An arginine, long and positively charged, stands out among the leucines and tyrosines of a site made largely of β-strands. The site belongs to our target, the CheW-like domain of the sensor histidine kinase CheAY from Helicobacter pylori.

Target sequence: IIQALLVGVQEEYYAIPLSSVLETVRISQDEIYTVDGKSVLRLRDEVLSLVRLSDIFKVDAILESNSDVYVVIIGLADQKIGVIVDYLIGQEEVVIKSLGYYLKNTRGIAGATVRGDGKITLIVDVGAMMDMAKS

The binder is a nanobody of 122 residues, starting from this sequence: AVQLQASGGGFVQPGGSLRLSCAASGFTVSNYNMNWFRQAPGKEREFVSEIIFGDGSTYYADSVKGRFTISRDNSKNTVYLQMNSLRAEDTATYYCAKGDFRSGGGGRYDYWGQGTQVTVSS

In silico complex, binder last:
């Protein structure tokens, strides 16, 4: 059982271990800049790399948004990135379960659990996910 | 079971003030993003305000910025919306909502409750 931040992209829910979450923010899209083809956010005298969770896990994102976006700032060791998500749900306890052979071949995922509405929540392996985001 | 009970609406003259309350049960409000939305007759549901779990950062629709203030009282598990300088266009049913929810009103949602009516008229 761990404390996790629940987030979502389209029909997919993800749980990010809360120990890796430094902060969550809601920003205007015009606060996102592009440097050398990569999205960045200026936050309190820092420049953070931004990636979309949908791009990391190769899922379709919601395409229409004239509203603000949610960014989850994730840290492991001395590395930080901002991850853009479609939904920022909140903090919940989750139980990590291995779902066998199929999930062993999914990079960036440590396990899964089933929500009360029958939907699957994918538990993120933060180190692997951050490595995937560098590509 | 998750329940959200919005209250505090009423009839008020332009320029007046009201404070709405959203009492929650079945979950801890400080662990989730909490929102206020409103819907006037014949219009789509409109985002009003959000308070983010954790540090409690607050966000507002441009139409209410500077006039409305969202807050929470964790000891009462309740979220508030202080509405000042009310205008006729603020007339609507106001709803509070818990997590599972996109900013801007277009995402997934959890429970909304029945809402509370605010009427601003001379």
């Amino acid at each position: 059982i761990i404390q996790a931040l629940l987030v979502g992209v389209q029909e997919e829910y993800y749980a990010i271990p809360l120990s890796s979450v430094l902060e969550t923010v809601r920003i205007s899209q015009d606060e996102i800049y592009t440097v050398d083809g990569k999205s960045v956010l200026r936050l309190r005298d820092e420049v953070l790399s931004l990636v979309r969770l949908s791009d990391i896990f190769k899922v379709d994102a919601i395409l229409e948004s004239n509203s603000d976006v949610y960014v989850v700032i994730i840290g492991l060791a001395d590395q930080k990135i901002g991850v853009i998500v479609d939904y920022l749900i909140g903090q919940e306890e989750v139980v990590i379960k291995s779902l066998g052979y199929y999930l062993k071949n999914t990079r960036g995922i440590a396990g899964a659990t089933v929500r009360g509405d029958g939907k699957i929540t994918l538990i993120v392996d933060v180190g692997a996910m951050m490595d995937m985001a560098k590509s | 079971a998750v329940q959200l009970q919005a209250s505090g609406g009423g009839f008020v003259q332009p320029g007046g003030s009201l404070r709405l309350s959203c009492a929650a049960s079945g979950f801890t409000v400080s662990n989730y993003n909490m929102n206020w939305f409103r819907q006037a007759p014949g219009k789509e549901r409109e985002f009003v305000s959000e308070i983010i779990f954790g540090d409690g950062s607050t966000y507002y629709a441009d139409s209410v910025k500077g006039r409305f203030t969202i807050s929470r009282d964790n000891s009462k598990n309740t979220v508030y919306l202080q509405m000042n300088s009310l205008r006729a266009e603020d007339t609507a049913t106001y709803y509070c909502a818990k997590g599972d929810f996109r900013s801007g009103g277009g995402g997934r949602y959890d429970y909304w409750g029945q809402g509370t009516q605010v009427t601003v008229s001379s």

Residues are numbered sequentially along each chain, not by an antibody scheme. Nothing here is measured: all structures and effects on binding are a model's predictions.

## Design 1: Phe53→Trp

Against the target, the Phe53→Trp variant is predicted to perform better than the starting design, which has no reliable pose. The new tryptophan, in CDR2, rests against the target's Leu5, Leu18, Leu88 and Gln91. Its larger ring probably covers this leucine patch well enough to anchor the binder. The mutation is kept.

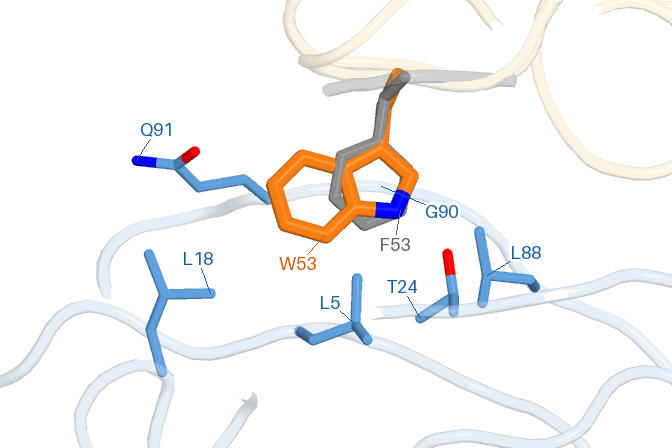
Phe53→Trp, with the old side chain in gray, the new in orange, and target residues including Leu5, Leu18, Leu88 and Gln91 in blue. In every panel, a dashed line is a polar contact in that particular model; the description keeps to bonds found in a majority of the models.

## Design 2: Asn33→Ile

With Asn33→Ile in CDR1, the modelled interaction is strongly disfavored relative to the best design so far. Asn33 lies against target Leu88, hydrogen-bonds to its backbone and pairs main chain to main chain with target Ile89. Isoleucine leaves the binder without a dependable pose, perhaps because a branched, nonpolar side chain fits poorly so close to the target's backbone.

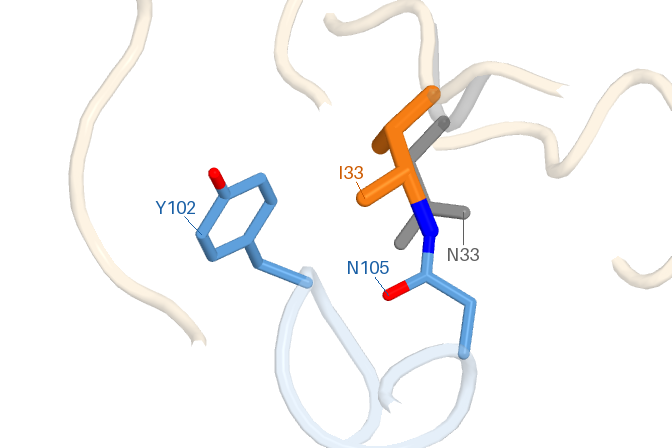
Asn33→Ile near target Tyr102 and Asn105, with the old binder laid onto the new pose.

## Design 3: Phe101→Tyr

In simulations of the complex, the Phe101→Tyr variant is predicted to bind more favorably than the best design so far. Neither ring at this CDR3 position holds a lasting contact with the target, so the benefit appears indirect. The pose shifts: binder Trp53 now touches and hydrogen-bonds to target Thr24, and binder Arg102 meets target Tyr87. Tyr101 is carried forward with Trp53.

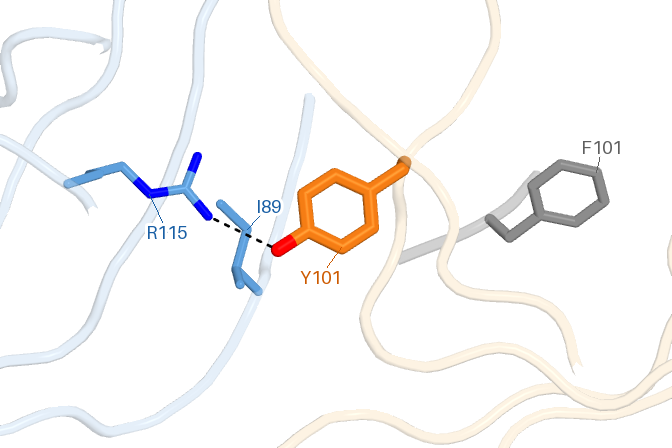
Phe101→Tyr near target Ile89 and Arg115, with the old binder superimposed on the new pose.

## Design 4: Asn33→Trp

The Asn33→Trp variant is predicted to perform far worse than the best design so far. The asparagine's contacts with target Leu88 and Ile89 give way to a complex that cannot be placed with confidence. Tryptophan is probably too bulky for a spot where the two backbones meet.

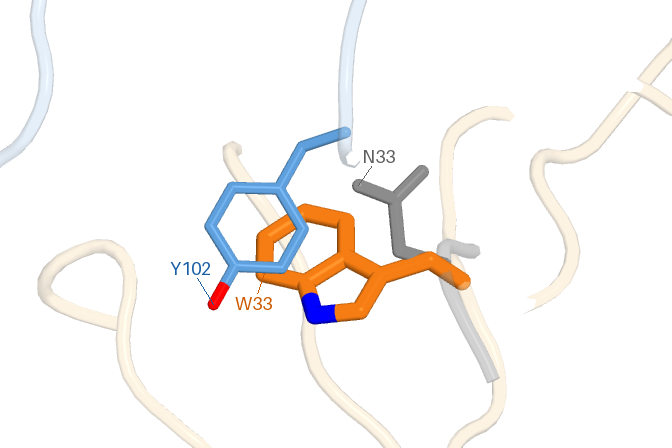
Asn33→Trp near target Tyr102, with the old binder laid onto the new pose.

## Design 5: Glu50→Phe

Under Glu50→Phe in CDR2, interaction with the target is expected to be strongly disfavored. Glu50 forms a salt bridge with the target's prominent arginine, Arg26, and both touches and hydrogen-bonds to target Tyr70. Phenylalanine can supply neither polar interaction, which likely explains why no convincing pose remains.

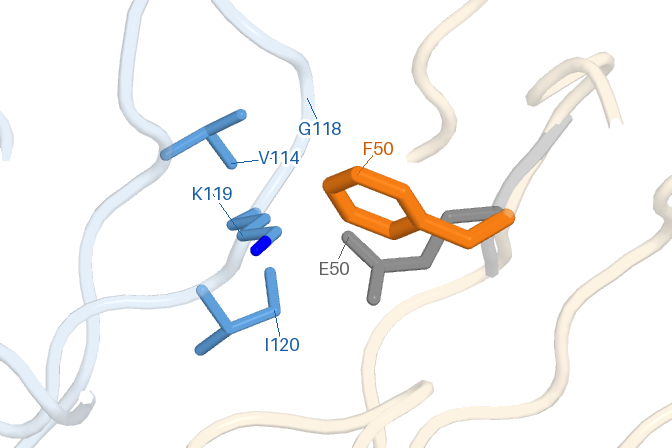
Glu50→Phe near target Val114, Lys119 and Ile120, with the old binder overlaid on the new pose.

## Design 6: Asn33→Tyr

In simulations, the Asn33→Tyr variant is predicted to bind far less favorably than the best design so far. Tyrosine keeps the backbone pairing with target Ile89 and touches target Leu88 and Gly90, but trades the hydrogen bond to Leu88 for one to target Thr24.

The binder shifts. Its Tyr32 and Arg102 gain contacts, while its Phe47 leaves target Arg26 and its Trp53 leaves Thr24. Taken with isoleucine and tryptophan, this suggests that position 33 needs a compact polar side chain.

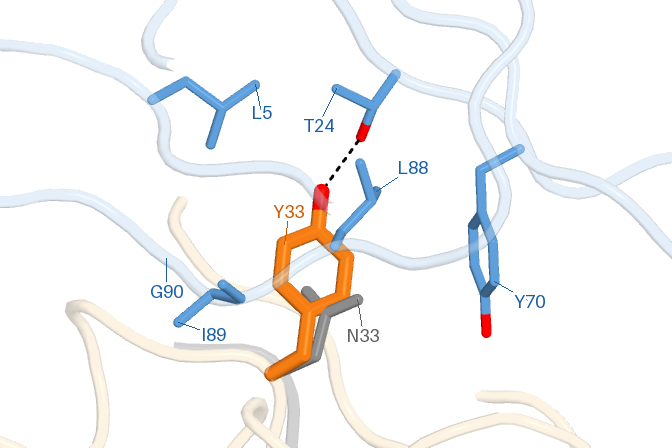
Asn33→Tyr among target residues including Thr24, Leu88, Ile89 and Gly90.

## Design 7: Tyr59→Ile

Against the target, the Tyr59→Ile variant is computed to fare far worse than the best design so far. Tyr59, in CDR2, lies along target Arg26 and hydrogen-bonds to its backbone. With isoleucine the pose becomes uncertain, plausibly because it offers neither a flat ring for the arginine nor a hydroxyl.

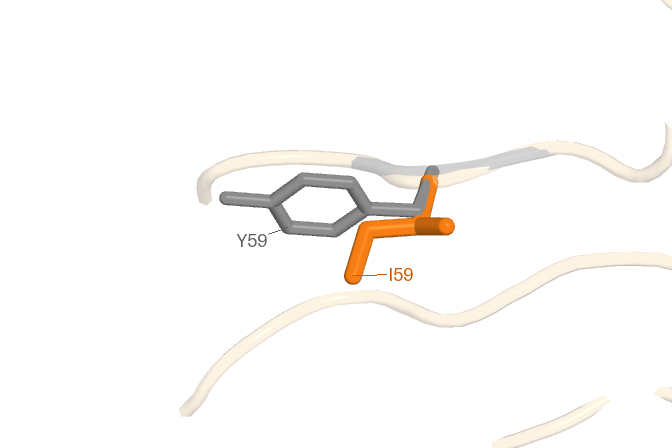
Tyr59→Ile, with the old binder laid onto the new pose and no target residue close enough to draw.

## Design 8: Arg102→Phe

With Arg102→Phe in CDR3, predicted binding is essentially unaffected. Where arginine touches target Tyr87, phenylalanine meets target Tyr13, Asp117 and Lys119, and its backbone hydrogen-bonds to Tyr13. In the shifted pose, binder Tyr101 also engages target Leu6 and Tyr13, but binder Trp53 loses target Thr24. Gains and losses may cancel, and Arg102 stays.

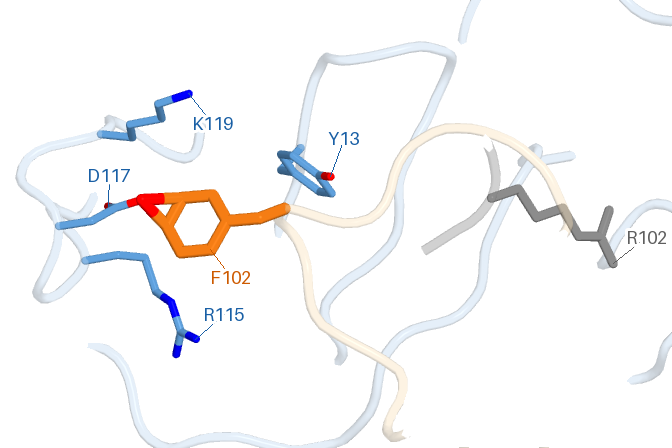
Arg102→Phe near target Tyr13, Arg115, Asp117 and Lys119, with the old binder superimposed on the new pose.

## Design 9: Arg102→Tyr

In the modelled complex, the Arg102→Tyr variant binds about as favorably as the best design so far. The side chain moves from target Tyr87 to target Glu11 and Leu63. Binder Asp100 and Gly104 gain hydrogen bonds to target Tyr13, while binder Asn33 and Trp53 lose theirs to target Leu88 and Thr24. Position 102 seems able to change partners without net benefit, and the mutation is not kept.

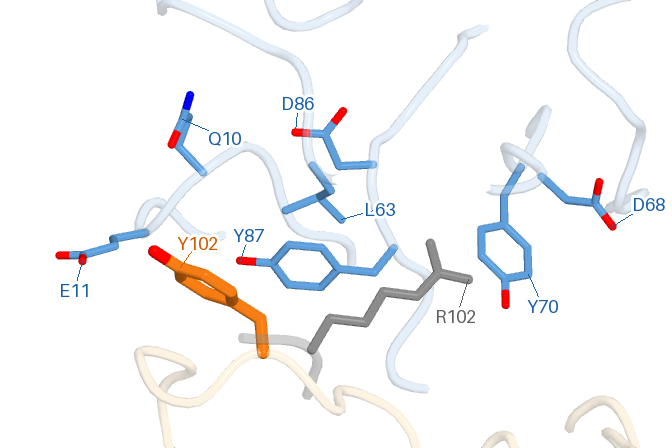
Arg102→Tyr among target residues including Glu11, Leu63 and Tyr87.

## Design 10: Ser103→Gln

The Ser103→Gln variant is predicted to perform on par with the best design so far. Neither CDR3 residue engages the target steadily. The pose shifts, and binder Asn33 and Trp53 lose their contacts with target Leu88 at no evident cost. Loss of the Leu88 hydrogen bond alone is therefore unlikely to explain the results at position 33. Ser103 stays.

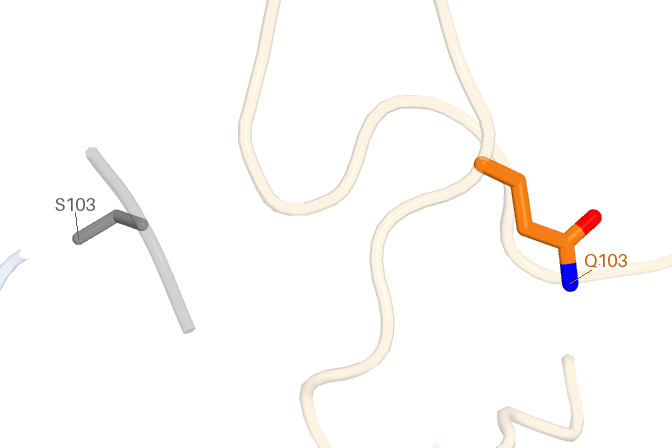
Ser103→Gln, with the old binder overlaid on the new pose and no target residue near enough to show.

## Design 11: Asn31→Val

Under Asn31→Val in CDR1, the computed interaction is disfavored relative to the best design so far. Both residues pair through their backbone with target Gln91. As the pose shifts, binder Ile52 reaches target Leu88, binder Arg102 reaches target Gln10, and binder Trp53 loses target Thr24. That loss is tolerated in other designs, so the contacts do not clearly explain the decline.

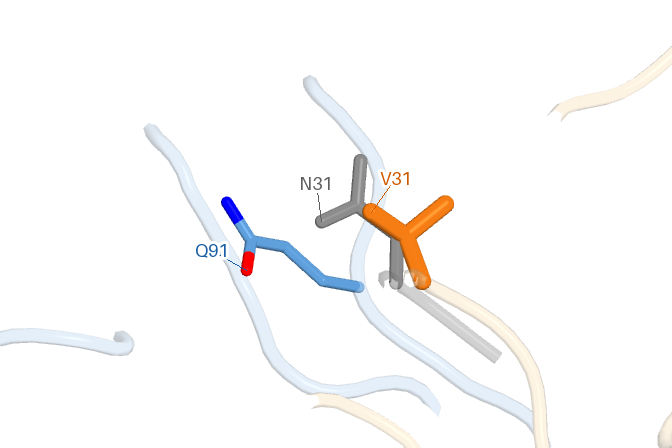
Asn31→Val beside target Gln91.

## Design 12: Ile52→Leu

In simulations, the Ile52→Leu variant is predicted to bind more favorably than the best design so far. Isoleucine at this CDR2 position only grazes target Thr24 and Tyr70, and leucine brushes target Arg26 as well. Elsewhere, binder Asp110 comes near target Asp117, a normally unfavorable meeting of like charges. These contacts do not account for the gain, though leucine may sit more comfortably beside Trp53. Leu52 is kept.

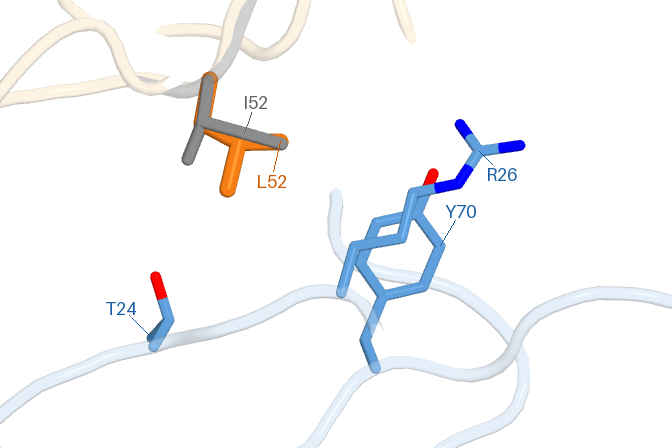
Ile52→Leu beside target Thr24, Arg26 and Tyr70.

## Design 13: Tyr109→Val

Against the target, the Tyr109→Val variant is predicted to perform far worse than the best design so far. Tyr109 has no persistent contact with the target, yet valine leaves no trustworthy pose. The ring may support the shape of CDR3, something the interface contacts cannot show.

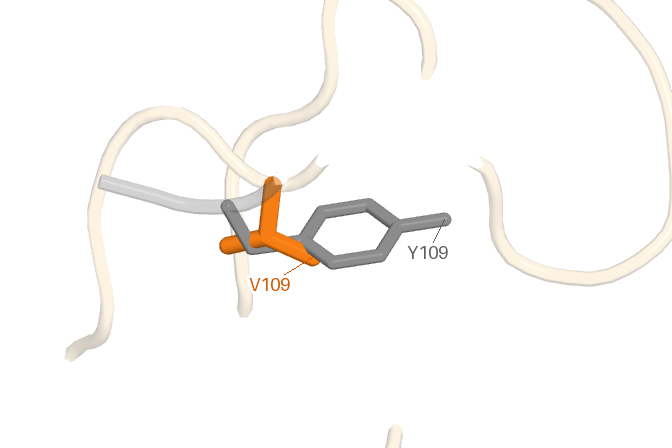
Tyr109→Val, with the old binder laid onto the new pose and no target residue within drawing range.

## Design 14: Tyr101→Phe

With Tyr101→Phe, interaction with the target is expected to be strongly disfavored. Tyr101 only skims target Tyr13 and Tyr87, but removing its hydroxyl leaves the pose unresolved. Phenylalanine does allow a pose in design 1, alongside Ile52, so its effect may depend on the rest of the binder. Tyr101 stays.

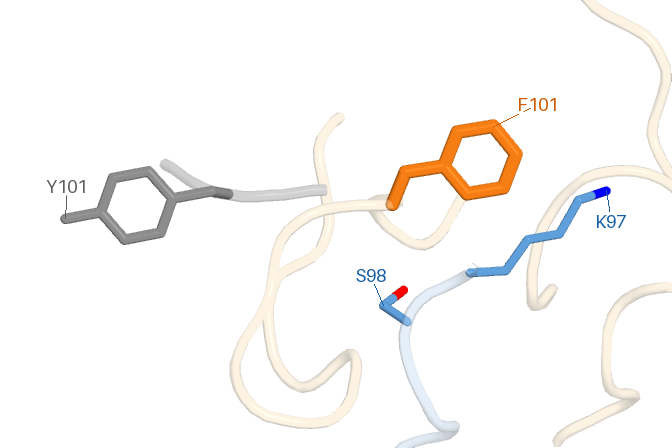
Tyr101→Phe near target Lys97 and Ser98, with the old binder superimposed on the new pose.

## What the target wants

The best design overall is design 12, which combines Ile52→Leu, Phe53→Trp and Phe101→Tyr. It is predicted to bind far better than the starting design, with moderate confidence in the modelled interface.

Final sequence: AVQLQASGGGFVQPGGSLRLSCAASGFTVSNYNMNWFRQAPGKEREFVSEILWGDGSTYYADSVKGRFTISRDNSKNTVYLQMNSLRAEDTATYYCAKGDYRSGGGGRYDYWGQGTQVTVSS

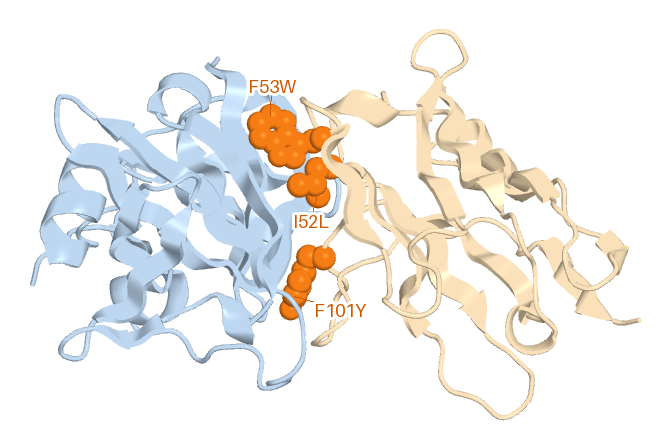
The final complex, with the target in pale blue, the binder in pale orange and the mutated side chains as orange spheres.

The predictions favor a large aromatic, tryptophan, at binder position 53 to cover the target's Leu5, Leu18 and Leu88. Around target Arg26, they favor an acid at position 50 and a tyrosine at 59, joined by framework Phe47. In CDR1, they favor asparagines at 31 and 33, whose backbones pair with target Gln91 and Ile89.

Other binder residues contribute contacts untested by mutation: Tyr32 with target Ile89 and Glu92, Asp100 with target Tyr13 and Arg115, and Arg108 with target Tyr70 and Tyr87.

Binder Leu52, Tyr101 and Tyr109 are preferred despite little or no direct contact, while the mutations tried at 102 and 103 make little difference. Above all, the predictions argue against bulky or nonpolar side chains at 33, against removing the polar partners of target Arg26, and against treating a CDR3 tyrosine as dispensable because it hardly meets the target.